The starting design was a 63-residue helical minibinder, modelled against a bacterial Activator of Hsp90 ATPase homologue 1/2-like C-terminal domain-containing protein.

Target sequence: MTTFSTKRAIPASPSSVFAAFQNPDRLARWWGPHGFTNTFETFEFQPGGKWVFSMHGPDGKTYPNESMFVSIVPNSEIVIRHVCQPHFQLTITLQEHPAGTLLAWEQAFDDDSVANAIRHIVETANEQNLDRLCAEVQSDALSAS

Starting design: SSESSSLVAILHWAMMYFGALGDPKTMSPEDRRKLIDLVEKLRKKVSPEEKEEADEFIEKLRQ

The binder's first helix made most of the contacts. Its Trp13 lay among hydrophobic target side chains, Met16 met the target's Phe36, Met55 and Tyr63, and Tyr17 and Leu21 rested on the helical stretch around target Ile121. The second helix reached that same stretch through Asp31, Leu35 and Leu38.

All structures and outcomes below are a structural model's predictions, plausible but never measured. Each round edited the best binder so far, called the parent sequence.

## Round 1: A20K and L38N

The binder's Ala20 lay against target Pro33 and Phe36, and Leu38 against target Ala117. Benchmarked against the parent sequence, the A20K/L38N variant ranked lower for predicted binding. It could not be placed reliably, but polar side chains may have suited these nonpolar contacts poorly.

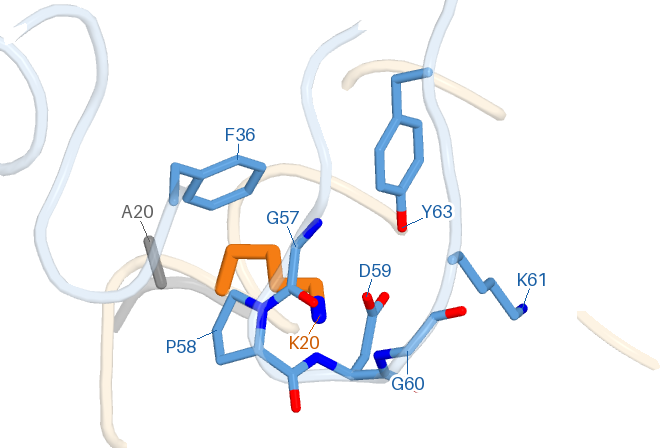
A20K overlaid on the parent's pose near Phe36, Pro58 and Tyr63, with the old side chain gray, the new one orange and target residues blue. Only one of the repeated predictions is pictured each time, with dashes for its possible hydrogen bonds; the text counts only contacts that most of the models share.

## Round 2: S6K and M27E

Ser6 formed a hydrogen bond with target Gln85, while Met27, in a binder loop, only grazed target Ile121. According to the model, S6K with M27E left binding essentially unaffected. The pose was uncertain, though both sites may have been peripheral enough to tolerate a charge.

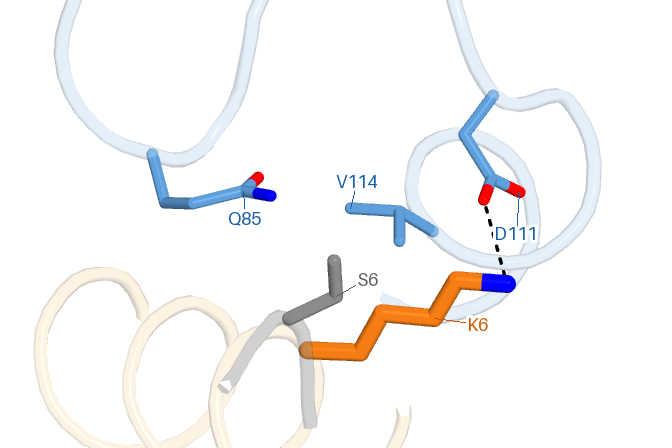
S6K beside target Gln85, Asp111 and Val114.

## Round 3: W13R and M16Q

Trp13 packed against the target's Pro86, Phe109, Ile118 and Val122, and Met16 against its Phe36, Met55 and Tyr63. For W13R with M16Q, the model expected binding to fall. No dependable pose emerged. Burying a charge and an amide against such hydrophobic surfaces was probably costly.

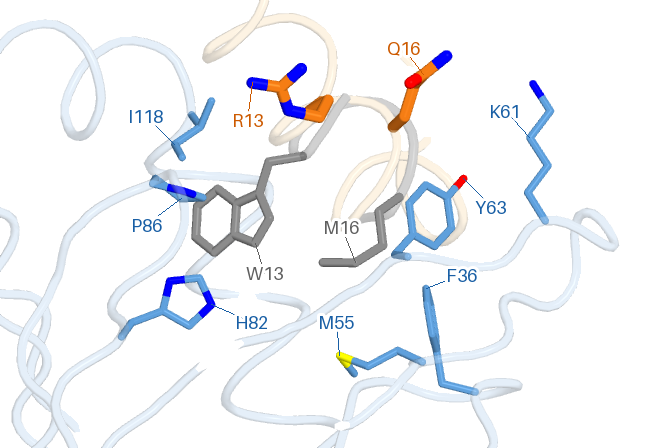
W13R and M16Q near target Phe36, Tyr63, Pro86 and Ile118.

## Round 4: L21I and L35E

Leu21 touched target Ile121 and Thr124, and Leu35 met Ile121 from the binder's second helix. Predicted affinity with L21I and L35E was compromised, and the new contacts were unresolved. A carboxylate beside Ile121 seemed the likelier cause, although the edits were not separated.

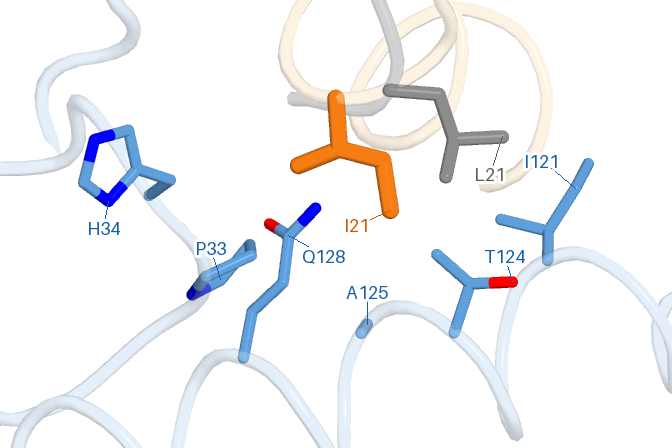
L21I beside target Ile121, Thr124 and Ala125.

## Round 5: M27L and E53R

Met27 brushed target Ile121, and Glu53, on the binder's third helix, brushed target Lys61. With M27L and E53R installed, the design was predicted to be an inferior binder. Its placement was unclear, and such faint contacts explained little, though arginine could have repelled Lys61.

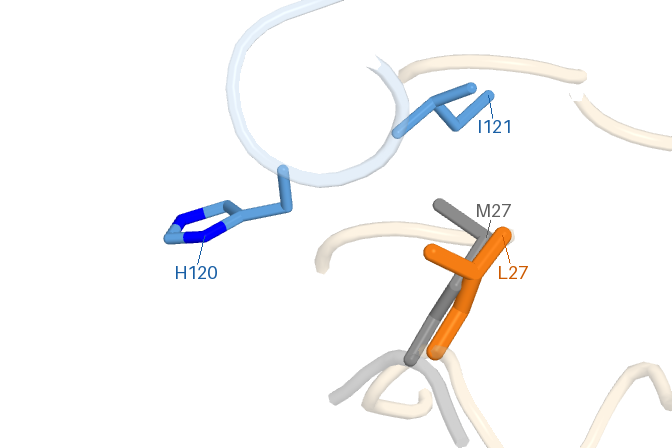
M27L near target His120 and Ile121.

## Round 6: A9K and L35Q

Ala9 sat against target Gln85, and Leu35 against target Ile121. When A9K and L35Q were modelled, the complex was destabilized and had no well-defined pose. Glutamine may have covered Ile121 poorly even without a charge, or lysine may have crowded Gln85.

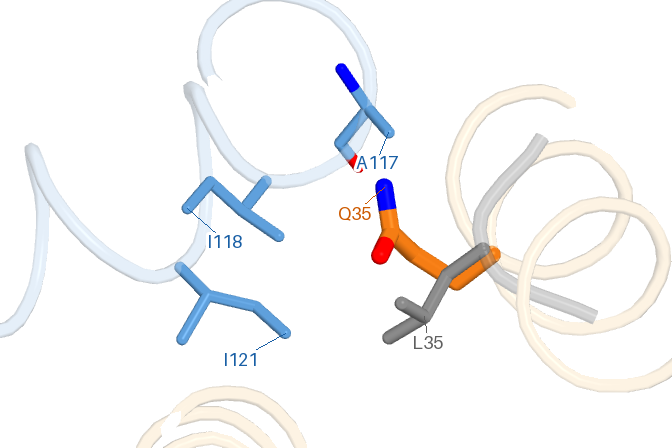
L35Q overlaid on the parent's pose, near target Ala117, Ile118 and Ile121.

## Round 7: A14L and L35Q

Ala14 made only glancing contact with target Ile121, on which Leu35 packed. Relative to the parent sequence, the A14L/L35Q variant ranked lower for predicted binding, again without a trustworthy pose. L35Q had now lost ground with two different partners, casting suspicion on the removal of Leu35.

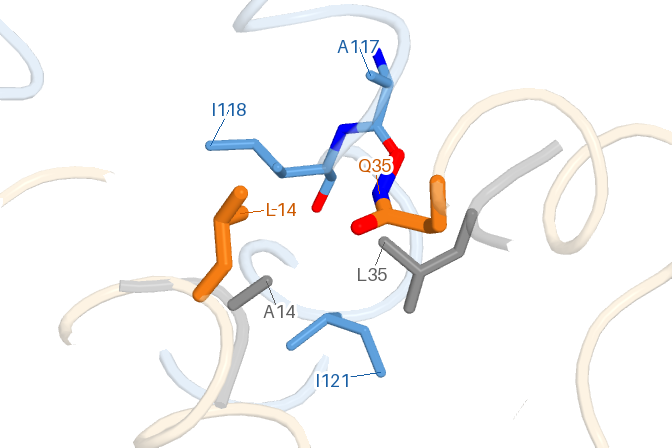
L35Q and A14L around target Ala117, Ile118 and Ile121.

## Round 8: W13I and L35W

Trp13 occupied the hydrophobic patch between target Pro86 and Ile118, and Leu35 lay on target Ile121. The model indicated that W13I with L35W decreased binding. The geometry was uncertain, but both replacements were hydrophobic, so shape probably mattered too: isoleucine lacked a flat ring, and tryptophan may have been too bulky for position 35.

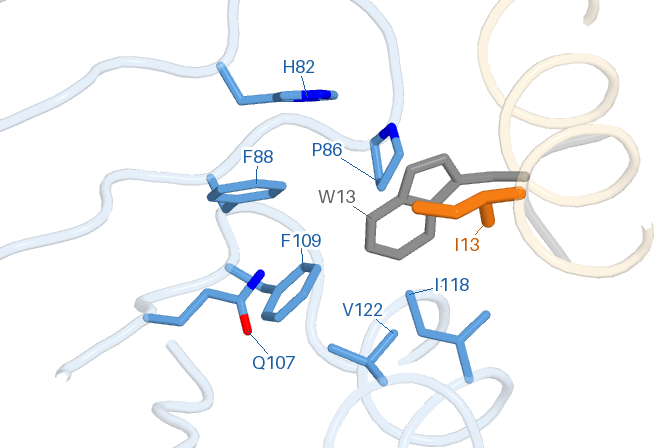
W13I among target Pro86, Phe88, Phe109 and Ile118.

## Round 9: L35K and E53D

Leu35 covered target Ile121, while Glu53 barely reached target Lys61. For L35K with E53D, binding was expected to fall, and no pose was convincing. Every replacement of Leu35 had fared worse, suggesting a preference for a medium-sized aliphatic side chain, although none was tested alone.

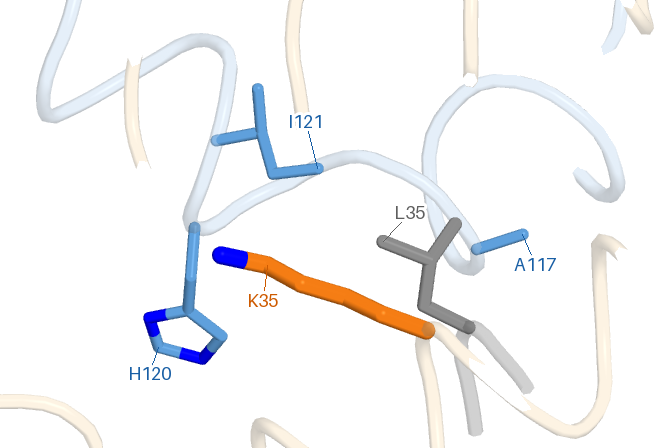
L35K overlaid on the parent's pose, near target Ala117, His120 and Ile121.

## Round 10: A20Y and L38F

Ala20 contacted target Pro33 and Phe36, and Leu38 contacted target Ala117. Predicted affinity with A20Y and L38F was about unaltered, so the parent sequence was retained. The contacts could not be established, but comparison with round 1 suggested that this pair of sites tolerated aromatic bulk better than strongly polar groups.

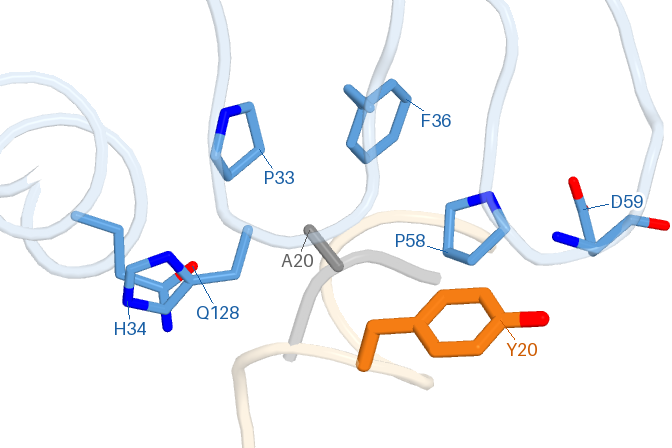
A20Y near target Pro33, Phe36 and Pro58.

## Round 11: A9N and W13F

Ala9 touched target Gln85, and Trp13 touched target Pro86, Phe109, Ile118 and Val122. With A9N and W13F installed, the design was predicted to be a far superior binder, and it became the parent sequence.

Asn9 stayed against Gln85. Phe13 kept Pro86 and Ile118 and now met target His82 and Phe88 in place of Phe109 and Val122. Elsewhere, the binder's Tyr17 gained Val122 and its Ala20 lost Phe36. The smaller ring plausibly seated better while preserving the aromatic face that arginine and isoleucine lacked, but Asn9 may have shared the credit.

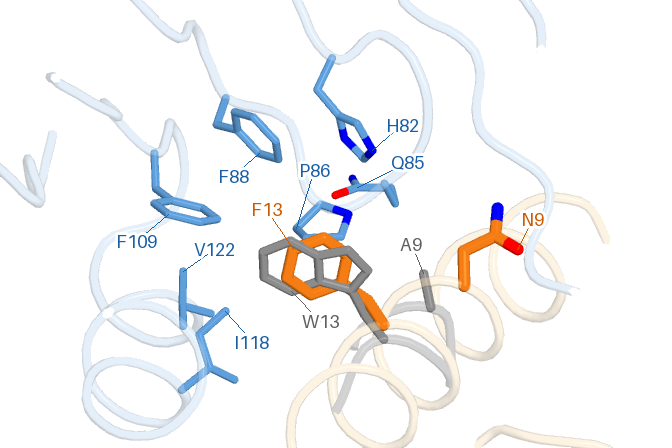
W13F and A9N among target His82, Gln85, Pro86, Phe88 and Ile118.

## Round 12: S6D and G19M

In the new parent sequence, Ser6 only skimmed target Gln85, and Gly19 had no steady contact. When S6D and G19M were modelled, the complex was stabilized, and both edits were carried forward.

Asp6 packed against Gln85, Met19 reached target Phe36, Pro58, Asp59 and Tyr63, and the binder's Ala20 gained target Ala125. Methionine probably covered surface that glycine had left bare, and it also generally favors a helix more. Its contribution was not separated from that of Asp6.

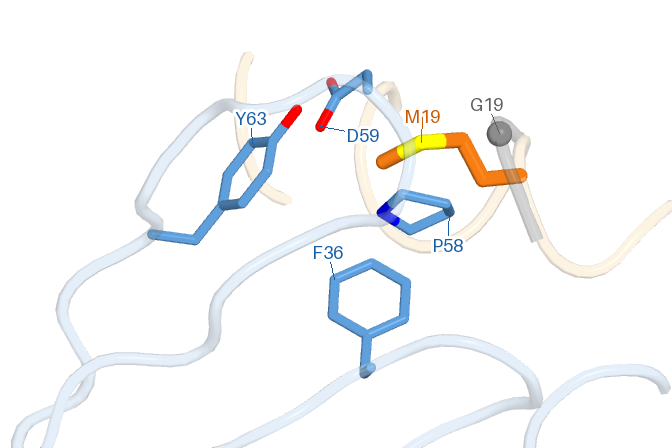
G19M against target Phe36, Pro58, Asp59 and Tyr63.

## Round 13: H12N and Y17H

His12 lay on target Tyr63, and Tyr17 on target Ile121, Val122 and Ala125. Set against the parent sequence, the H12N/Y17H variant ranked about equally for predicted binding and was not adopted. Asn12 and His17 kept the same partners, although the binder's Phe18 lost Ile121. Neither original side chain appeared essential.

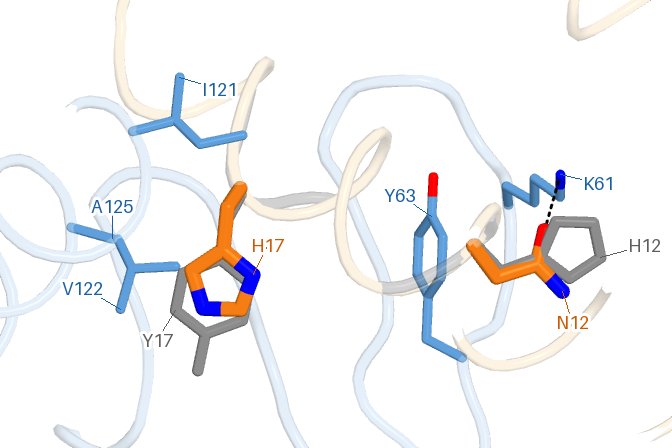
Y17H and H12N near target Tyr63, Ile121, Val122 and Ala125.

## Round 14: Y17S and L21V

Tyr17 packed on target Ile121, Val122 and Ala125, and Leu21 on target His120, Ile121 and Thr124. According to the model, Y17S with L21V increased binding, and this variant became the parent sequence.

Ser17 kept Ile121 and Val122, Val21 kept Ile121 and Thr124, and the binder's Phe13 gained Val122. Since each edited site lost a partner, their own contacts did not explain the gain. Smaller side chains may have let the helix settle closer to the target.

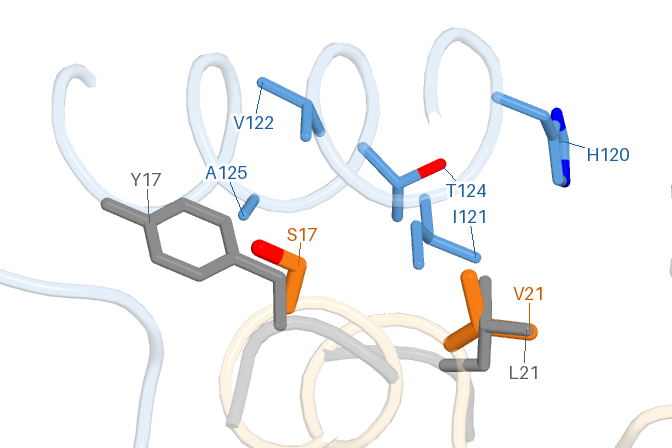
Y17S and L21V along target Ile121, Val122 and Thr124.

## Round 15: F13A and M15L

Phe13 was surrounded by target His82, Pro86, Phe88, Phe109, Ile118 and Val122, whereas Met15 scarcely touched target Lys61 and Tyr63. For F13A with M15L, the model expected binding to fall sharply. No reliable pose remained. Alanine most likely left the hydrophobic pocket empty, a more drastic change than the conservative swap at position 15.

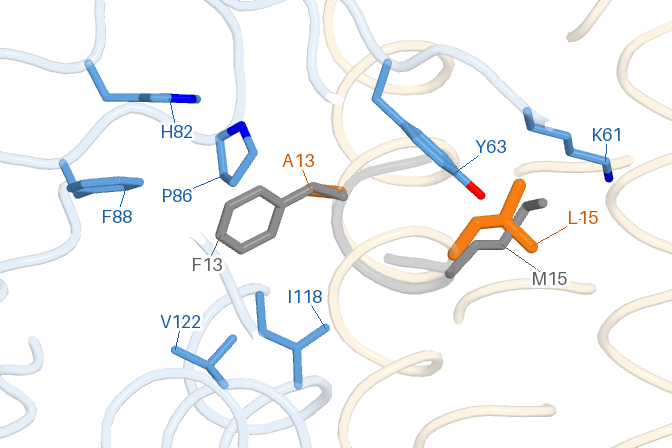
F13A and M15L near target Tyr63, Pro86, Phe88 and Ile118.

## Round 16: A14S and M16D

Ala14 grazed target Ile118 and Ile121, and Met16 packed on target Phe36, Met55 and Tyr63. Predicted affinity with A14S and M16D was severely compromised, and the binder could not be positioned with confidence. Like glutamine in round 3, aspartate probably suited Met16's hydrophobic site poorly, with the added cost of burying a charge.

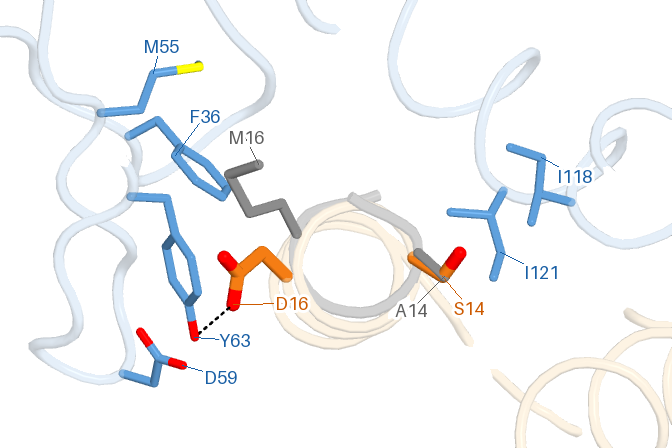
M16D and A14S near target Phe36, Met55, Tyr63 and Ile121.

## The final design

The best design came from round 14 and carried S6D, A9N, W13F, Y17S, G19M and L21V. It ranked far above the start for predicted binding, with a confidently modelled interface.

Final design: SSESSDLVNILHFAMMSFMAVGDPKTMSPEDRRKLIDLVEKLRKKVSPEEKEEADEFIEKLRQ

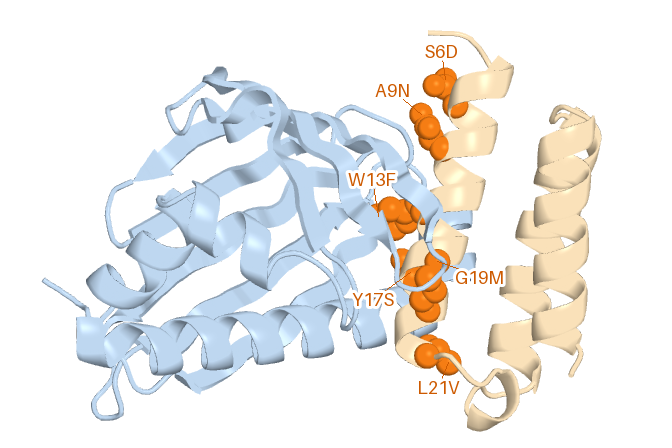
The final complex, with the target pale blue, the binder pale orange and side chains that differ from the start as orange spheres.

## What the target wants

The predictions favored an interface carried by the binder's first helix: phenylalanine at 13 in the pocket around target Pro86, Phe88 and Ile118, and flexible, nonpolar methionines at 16 and 19 against target Phe36 and Tyr63. Small residues at 17 and 21 suited the surface around target Ile121, which the binder's Leu35 covered from the second helix. At the edges, the favored design placed the short polar Asp6 and Asn9 by target Gln85, hydrogen-bonded the backbone of Ala20 to target Gln128, and paired Glu53 with target Lys61 in a salt bridge.

The predictions argued against nonaromatic residues at 13, polar or charged residues at 16 and 35, and a large ring at 35. Because all edits came in pairs, these single-position preferences remained inferences.